Substitutions in a minibinder against a Flavobacterium DUF4595 protein

The target is a DUF4595 domain-containing protein from Flavobacterium.

Target sequence: MKFQKLSLLSLALMVFSLYSCSSDDSSESDEEVVIVTPAEEKLVSVSNPSGSNMAYMQDKQEFKYDDQKRVNLVGYYFSISYINDELIETKTLGDDVSNADIETKSSITLKNKNITSIISNTVYKRTTGETYSIERDSTVYSYENEYISKIVHYQKRSITGDGKYRLERQMDFQVTNGNITQVKTNDPYNGIVVTNYTYDNTPNILMGDFAYETPLSLVRGYTILMHDKLGKRSANNIVTMENVFTETPFQICYEKISYKRVLDKSGRIKEILLSGNSITSNAAYYPLGKFTDEKVIFEYK

Starting binder sequence: MKVLIQQNGNRVRIYAASNGGRFPDYITMEVEELIELFKDEVGDNMSLEEIVEFLEEHEFESPSPQEALKQAIRSFLKNM

Backbone model:
Amino acid sequence: MKFQKLSLLSLALMVFSLYSCSSDDSSESDEEVVIVTPAEEKLVSVSNPSGSNMAYMQDKQEFKYDDQKRVNLVGYYFSISYINDELIETKTLGDDVSNADIETKSSITLKNKNITSIISNTVYKRTTGETYSIERDSTVYSYENEYISKIVHYQKRSITGDGKYRLERQMDFQVTNGNITQVKTNDPYNGIVVTNYTYDNTPNILMGDFAYETPLSLVRGYTILMHDKLGKRSANNIVTMENVFTETPFQICYEKISYKRVLDKSGRIKEILLSGNSITSNAAYYPLGKFTDEKVIFEYK
Amino acid sequence: MKVLIQQNGNRVRIYAASNGGRFPDYITMEVEELIELFKDEVGDNMSLEEIVEFLEEHEFESPSPQEALKQAIRSFLKNM
């Protein structure tokens, strides 16, 4: 079962989904094959088939689940082990043919079903098998009024460098009327980036985080794991996101994205459509610019 | 897709093309670490400026900075 905060609402939604799915499996089952509640459908993939520069997914992400219906593999490369209620371990799986050189292992600490820290160790190896760098990342998550309020990321390197932790990024969250309305991101390379969100007045249909509308995913593959472990989510659906880069030599100076949602008959997100404009000081590096109705597609089984 | 490299003191931050303008996905390395990586894999002693020029001139098919860096090294070796 997923987390207690979502379990009653998720259970209700799951029961509705199971009832719609179970009617399609009629041929070999008695009507009750089972006296227990019907099985729920799970998100099995998220993809961006356009493959544009605004693609949040260059490849289709596929999700596999353990016997307790918890996600335990993302794609072929990111595995998740549930150690206990306070500890989740993850591992990046190398591909010996193309990518055996980088392995990342993380320990995710939870308190009250919410992530409080992630400690990651990444080993970089040469093609000869020799380790040339070990990276350690420490990310701390803080909450106010049950909403995420701050994320602070430190990194150090062993073997080379001075071995001291240095700040990589800090994010400070502002919540207004139950919605995350602003994130200030600060780091020593880019200065301050201010991200503003607007919302409609409809209840949030979860899974919007897969379209990368928020800065909560620091590592690819974590979104399916983290989206329900970061405290209360915004009460409503995001309509726009606006990034303002005020003090950075960074290439992207301004970006605004709008979102539309397409639901299936069960009320789950089938597609998210992104439209917007990204203005960069170096268009040759990253030809972002204007885009319309780029799709993020959700599939369930 | 290309990389962008920013230097802050003795550290460099490497952004991959998967940084589609939102919250950039990146890796941070020490300057000496990046130089040593190229020296040990390539067999040549390259300056930071030469490494940066090579990395910024090439397109990579990578969703992450770590993979972009590995592809850059492979591409450099093919061009030797």

Structures and outcomes alike come from a prediction model, and none has been measured in an experiment.

What happens with M1->L + A16->K, two substitutions at binder strand positions that have no steady contact with the target? The mutant is about as likely to bind, by the model, so the starting design stays. The pose shifts, but neither new side chain finds a lasting partner.

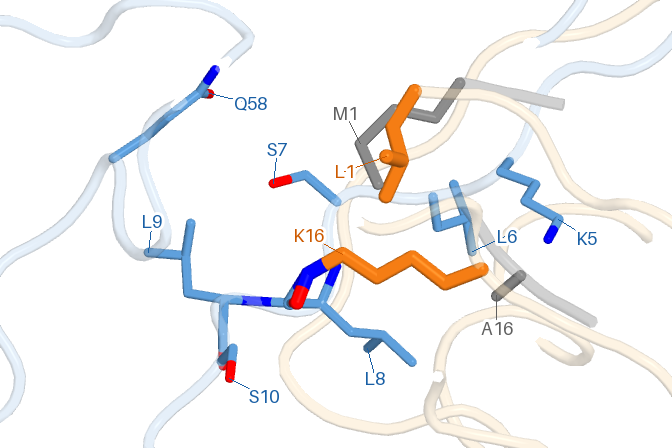
M1->L and A16->K with target residues K5 to S10 and Q58; in close-ups, old side chains are gray, new ones orange and target residues blue. Only one of the repeated predictions is pictured each time, with dashes for its possible hydrogen bonds; the discussion ignores those that don't recur across predictions.

How does R11->Y + R13->K + Y15->Q + R22->T fare? Both strand arginines form salt bridges with target E168, and R13 also with target D187. Y15 hydrogen-bonds to target N190, and loop residue R22 lies against target Y56 and E255. This is a poorer predicted binder and is dropped. The model cannot place it confidently, perhaps because it gives up several polar contacts at once.

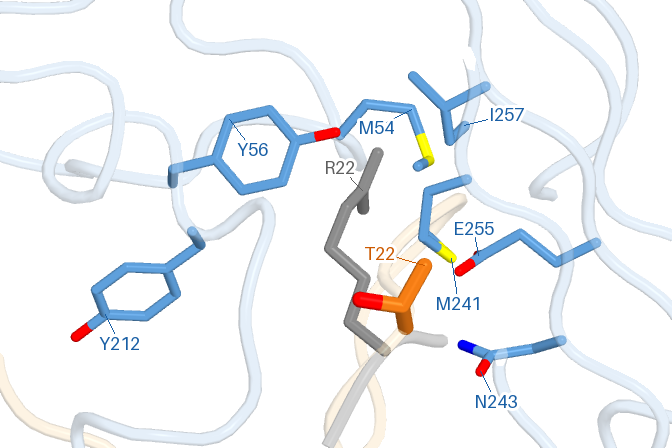
R22->T, overlaid on the earlier pose, near target M54, Y56 and E255.

What about S18->N + F23->E + P24->L + K70->R? On the binder, S18 grazes target Q58 and Y286, loop residue F23 rests on target P215, P24 is free, and helix residue K70 meets target I102 and pairs with D101. The mutant is a better predicted binder and becomes the best design so far. In a shifted pose, E23 forms a salt bridge with target R169, R70 keeps the one to D101, and binder Y26 gains a hydrogen bond to target H153. N18 and L24 make little or no contact. The new charge pair plausibly helps, though the credit cannot be divided.

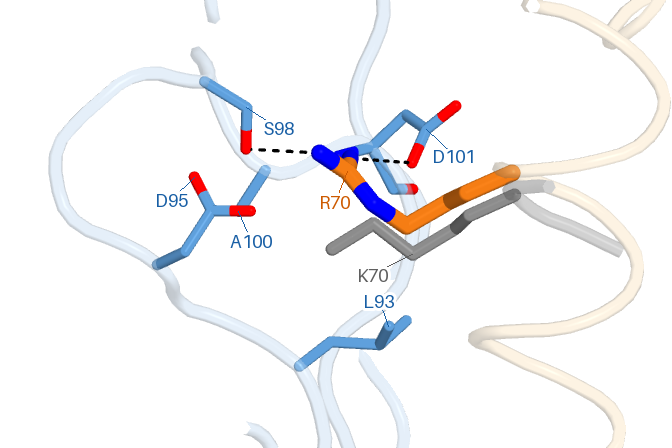
K70->R, with the old binder overlaid on the new pose, near target L93, A100 and D101.

What follows from L4->E + Y26->F + D40->E? Binder L4 currently has no steady partner, Y26 on the third strand bonds to target H153 and lies against R169, and helix residue D40 touches target R126. The mutant is far less likely to bind, by the model, and is discarded. No reliable pose emerges. Phenylalanine lacks tyrosine's hydrogen-bonding hydroxyl, which is one possible cause among the three changes.

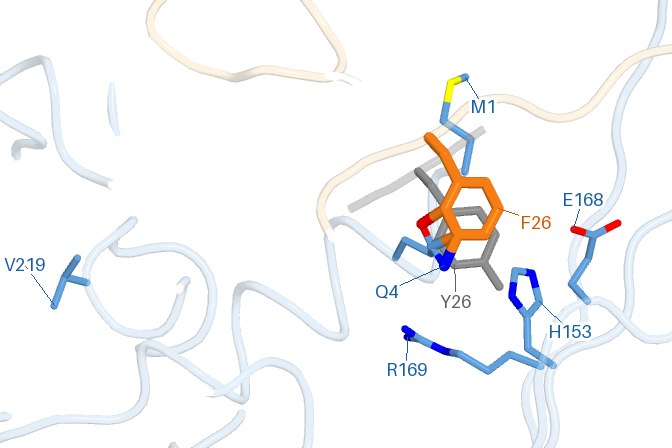
Y26->F beside target H153, E168 and R169.

What do the arginines in K2->R + N8->R + Q66->R do? On the binder's first strand, K2 is free, while N8 bonds to the backbone of target P188 and touches Y189. Q66, on the third helix, rests on target I102. The result is a better predicted binder, and all three substitutions are kept. The pose shifts, with R8 reaching target E247 and the Y189 backbone. R66 touches target I102, hydrogen-bonds to T122 and forms salt bridges with E135 and D137, while R2 only brushes target Y285. Long, positive side chains appear to suit these acidic sites, even with target R220 close to R66.

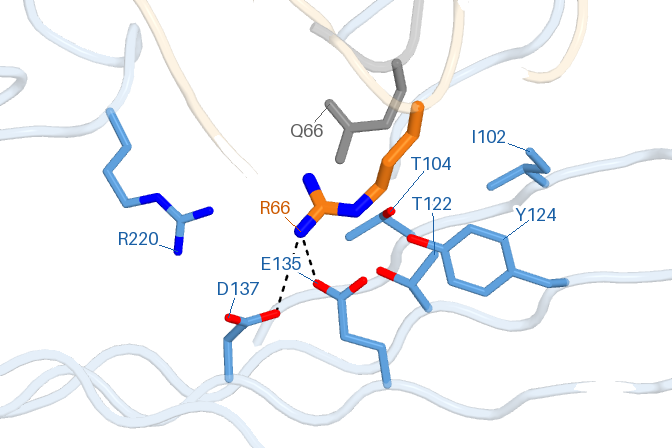
Q66->R among target I102, T122, E135, D137 and R220.

How does the binder respond to R13->T + E33->N? R13 pairs with target E168 and D187 and lies on Y189, while E33, on the first helix, pairs with target R157 and bonds to T160. This mutant is a far poorer predicted binder and is set aside. Its placement is uncertain. Both replacements are shorter and neutral, so lost salt bridges are a likely explanation.

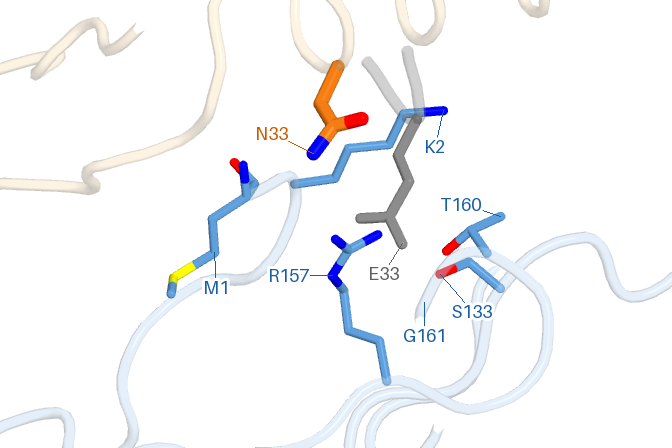
E33->N near target S133, R157 and T160.

What is the effect of R22->L + E23->Q + M29->Q? In the binder's loop, R22 pairs with target E255 and touches M54 and Y56, and E23 pairs with target R169 and bonds to S217. Strand residue M29 leans on target R157. By the model, the mutant is much less likely to bind, so it is not kept. It has no dependable pose. Neutralizing both loop charges probably hurts, although the change at 29 may contribute.

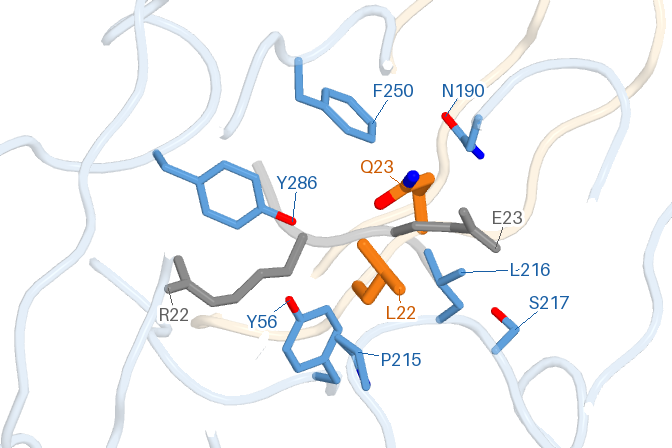
R22->L and E23->Q, overlaid on the earlier pose, near target Y56, L216 and S217.

Where does Y15->I + E36->D + E61->K + R70->K lead? Binder Y15 skims target Y189, N190 and F250, E36 pairs with target R126, E61 grazes target Q58, and R70 lies on target D101 and I102. It gives a poorer predicted binder, and the best design so far stands. K70 forms a salt bridge with D101, but D36 and K61 have no steady partners and I15 only skims target Q251. Binder residues 6 and 8 also lose their bonds to the target's Y189 backbone. Aspartate may be too short to reach R126.

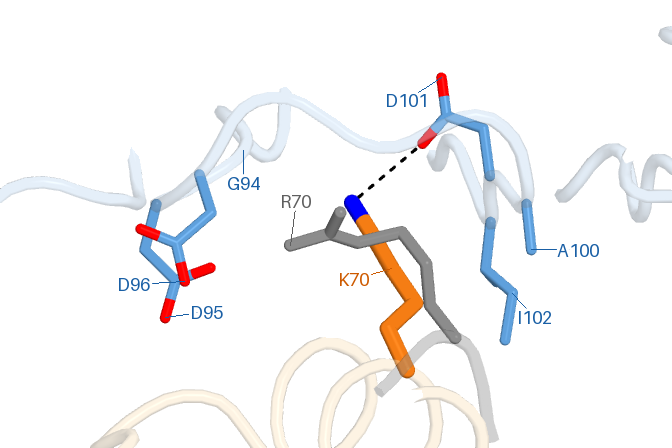
R70->K beside target A100, D101 and I102.

What comes of M1->N + Y26->W + I73->M? Binder M1 and I73 lack steady contacts, whereas Y26 hydrogen-bonds to target H153 and lies against R169. The mutant is a much poorer predicted binder and is dropped. N1 and M73 make little or no contact. W26 spreads over target H153, E168, R169 and R220 but loses the bond to H153, and binder Q6, N18 and R22 lose contacts too. Together with the phenylalanine mutant, this suggests that an aromatic ring alone is not enough at 26.

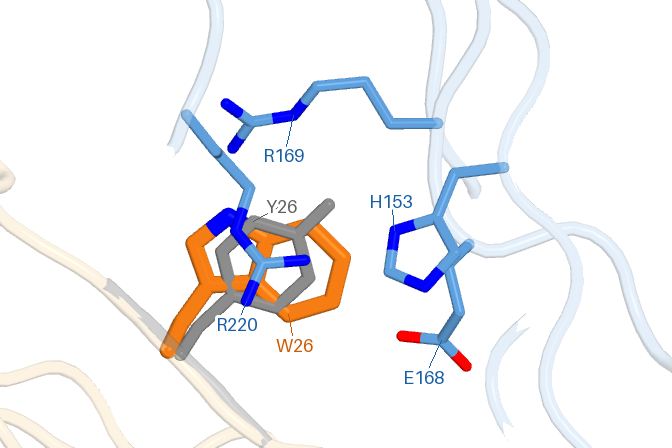
Y26->W among target H153, E168, R169 and R220.

How does Q6->K + S64->D compare? Binder strand residue Q6 lies on target Y189 and bonds to its backbone, and loop residue S64 is free. This mutant is more likely to bind, by the model, and becomes the best design so far. K6 keeps both Y189 contacts and extends to target P249, while D64 grazes target T92 and T104. Binder L24 now meets target Y56, and binder E67 bonds to target Y76, though a few other contacts disappear. The gain may come from these scattered adjustments as much as from lysine's reach.

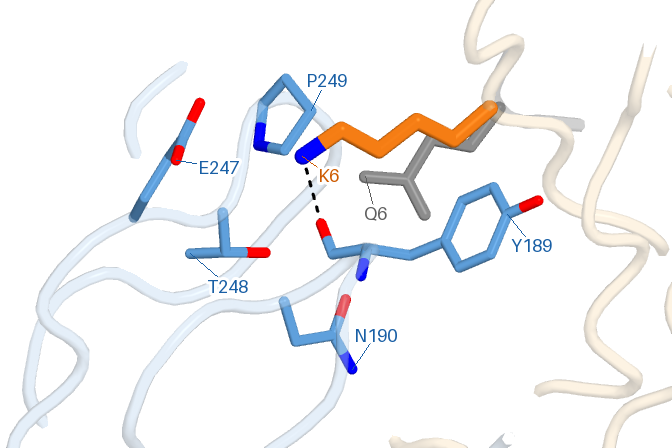
Q6->K near target Y189, N190, E247 and P249.

What would L24->K + T28->L + E41->P do? On the binder's third strand, L24 covers target Y56, M57 and Q58, and T28 bonds to target E168 and, through its own backbone, to R157. Helix residue E41 touches target T127 and sits near the like-charged D101. The model rates this a far poorer predicted binder, and it is discarded. No trustworthy pose is found. Each substitution could be responsible: lysine puts charge on a packing surface, leucine lacks threonine's hydroxyl, and proline can distort a helix.

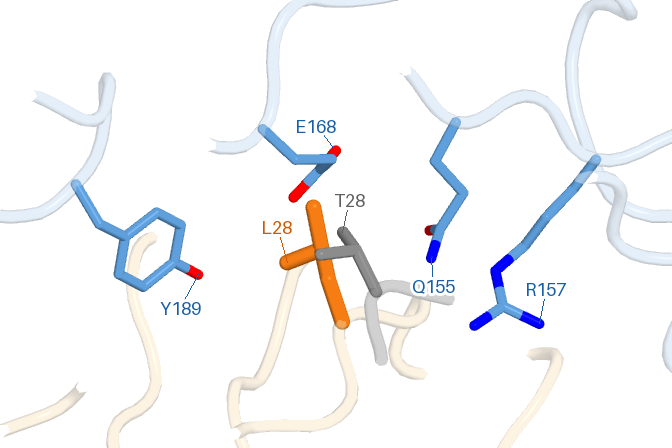
T28->L near target Q155, R157, E168 and Y189.

How does R8->P + D64->L + R66->Y turn out? Binder R8 rests on target Y189, D64 grazes target T92 and T104, and R66 pairs with target E135 and D137 and bonds to T122. The mutant is far less likely to bind, by the model, and is not carried forward. P8 touches target P188 instead, and L64 has no steady partner. Y66 lies on target I102 and Y124 but makes neither salt bridge. That packing seems a poor substitute for charge pairing, and proline may also disturb the first strand.

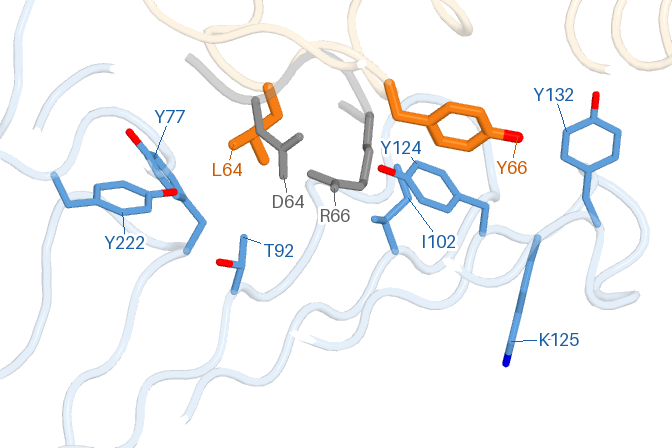
R66->Y and D64->L with target Y77, T92, I102 and Y124.

What does R22->K + I27->V + R70->Y bring? Binder R22 lies on target M54, Y56 and I252, pairs with E255, and bonds to S278 and the M54 backbone. Strand residue I27 only skims the target around Y124 and E135, and R70 now touches target G94. The mutant is a better predicted binder and takes over as the best design so far. K22 keeps all of arginine's contacts, and V27 remains marginal. Y70 settles against target D101, I102 and Y124 and bonds to the K125 backbone, while binder Y15 gains a bond to target D187. The ring's broader fit at 70 is a plausible source of the gain, though it is not tested alone.

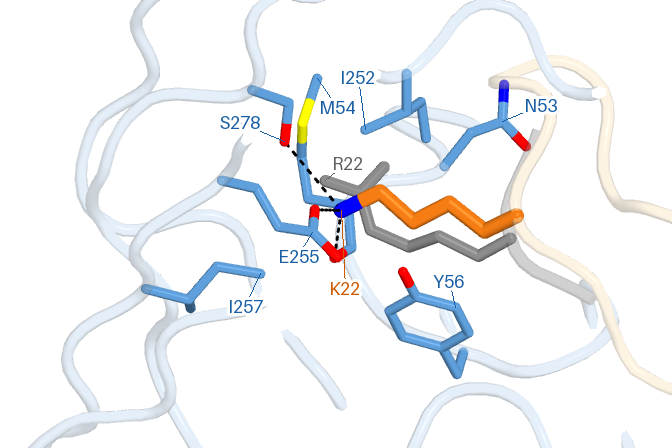
R22->K among target M54, Y56, I252, E255 and S278.

What happens when E30->N + E32->T + E41->R removes three acids from the binder? E30 touches target T160, E32 grazes target Y132, and E41 lies on target R126 and T127. Predicted binding is about unchanged, and the substitutions are not adopted. N30 bonds to the target's T160 backbone and T32 is free. R41 pairs with target D101, but binder D40 loses its salt bridge to target R126. Gains and losses appear to cancel.

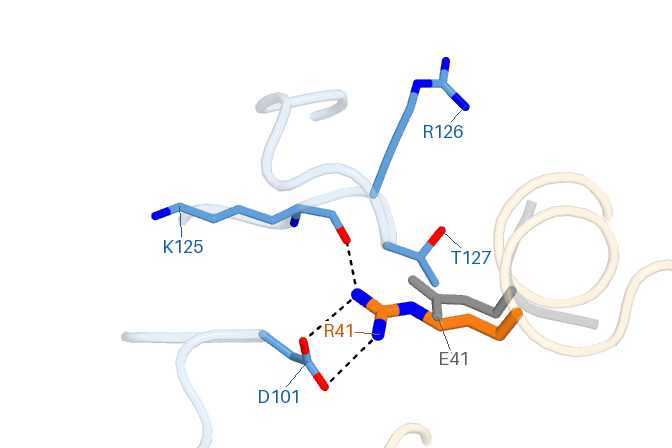
E41->R near target D101, K125, R126 and T127.

What is the outcome of K22->I + E32->D + S62->A? Binder K22 holds its contacts with target M54, Y56, I252, E255 and S278, while E32 grazes target Y132 and loop residue S62 is free. This is a far poorer predicted binder and is dropped. I22 touches target Y56 and Y254 but loses the salt bridge and both hydrogen bonds. D32 and A62 have no steady contacts, so position 22 is the likeliest cause, consistent with the threonine and leucine mutants.

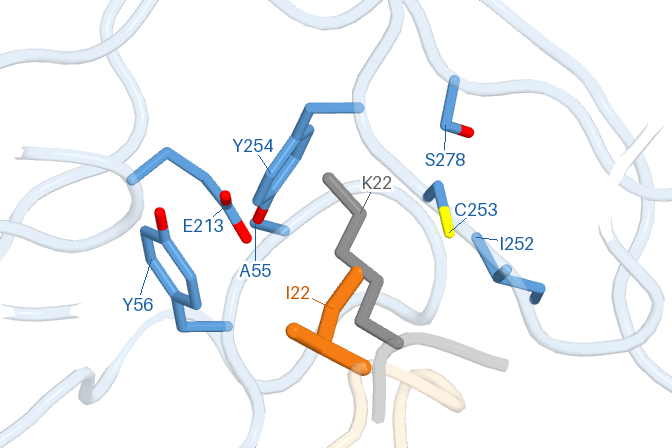
K22->I near target Y56, I252, Y254 and S278.

How does the model judge L4->F + K6->H + R13->M + D40->Y? Binder L4 now rests on target F250 and Y286, and K6 on target Y189. R13 pairs with target E168 and D187, and D40 with target R126. The mutant is much less likely to bind, by the model, and is set aside. It cannot be positioned with confidence. Methionine keeps much of arginine's length without its charge, and tyrosine cannot form the salt bridge at 40, so lost charge pairs may again be responsible.

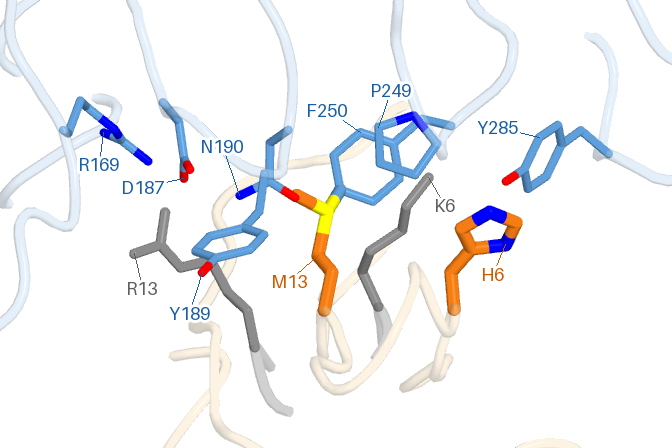
R13->M and K6->H near target R169, D187, Y189 and P249.

What results from Y15->F + Y26->A + M29->Q? Binder Y15 bonds to target D187 and touches F250, Y26 bonds to target H153 and lies on R169, and M29 leans on target R157. The mutant is a far poorer predicted binder and is not kept. The model finds no convincing pose. Losing both tyrosine hydroxyls and the ring at 26 could explain this, but the glutamine at 29 has also appeared in an earlier poor mutant.

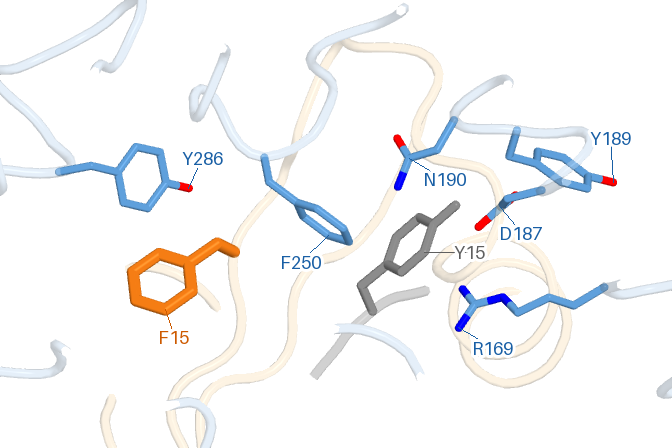
Y15->F, overlaid on the earlier pose, near target D187, Y189, N190 and F250.

The best design overall carries K2->R + Q6->K + N8->R + S18->N + R22->K + F23->E + P24->L + I27->V + S64->D + Q66->R + K70->Y. It is a far better predicted binder than the start, and the model is confident in its interface.

Final binder sequence: MRVLIKQRGNRVRIYAANNGGKELDYVTMEVEELIELFKDEVGDNMSLEEIVEFLEEHEFESPDPREALYQAIRSFLKNM

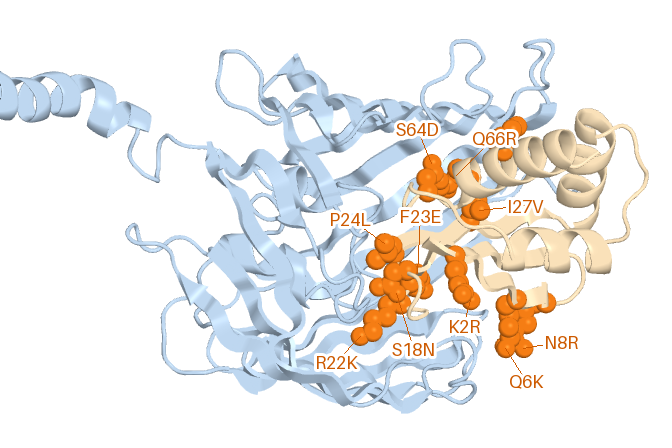
The final complex, with the target pale blue, the binder pale orange and side chains that differ from the start as orange spheres.

The predictions favor a binder that meets this target's charges with long, oppositely charged side chains. That means arginine at binder position 13 for target E168 and D187, at 66 for E135 and D137, and at 8 for E247, with lysine or arginine at 22 for E255. Acids at binder positions 23, 33 and 40 answer target R169, R157 and R126. Tyrosines at binder positions 15, 26 and 70 combine packing with hydrogen bonds to target D187, H153 and the K125 backbone. Binder K6 on target Y189, L24 on Y56, T28 beside E168 and M29 on R157 round out the interface.

Since substitutions always come in groups, these preferences are inferences. The predictions argue against neutralizing the paired charges, against replacing R13 or Y26 even with similar residues, and against prolines in the contacting strands and helices. Peripheral positions such as 16, 30 and 32 appear more tolerant.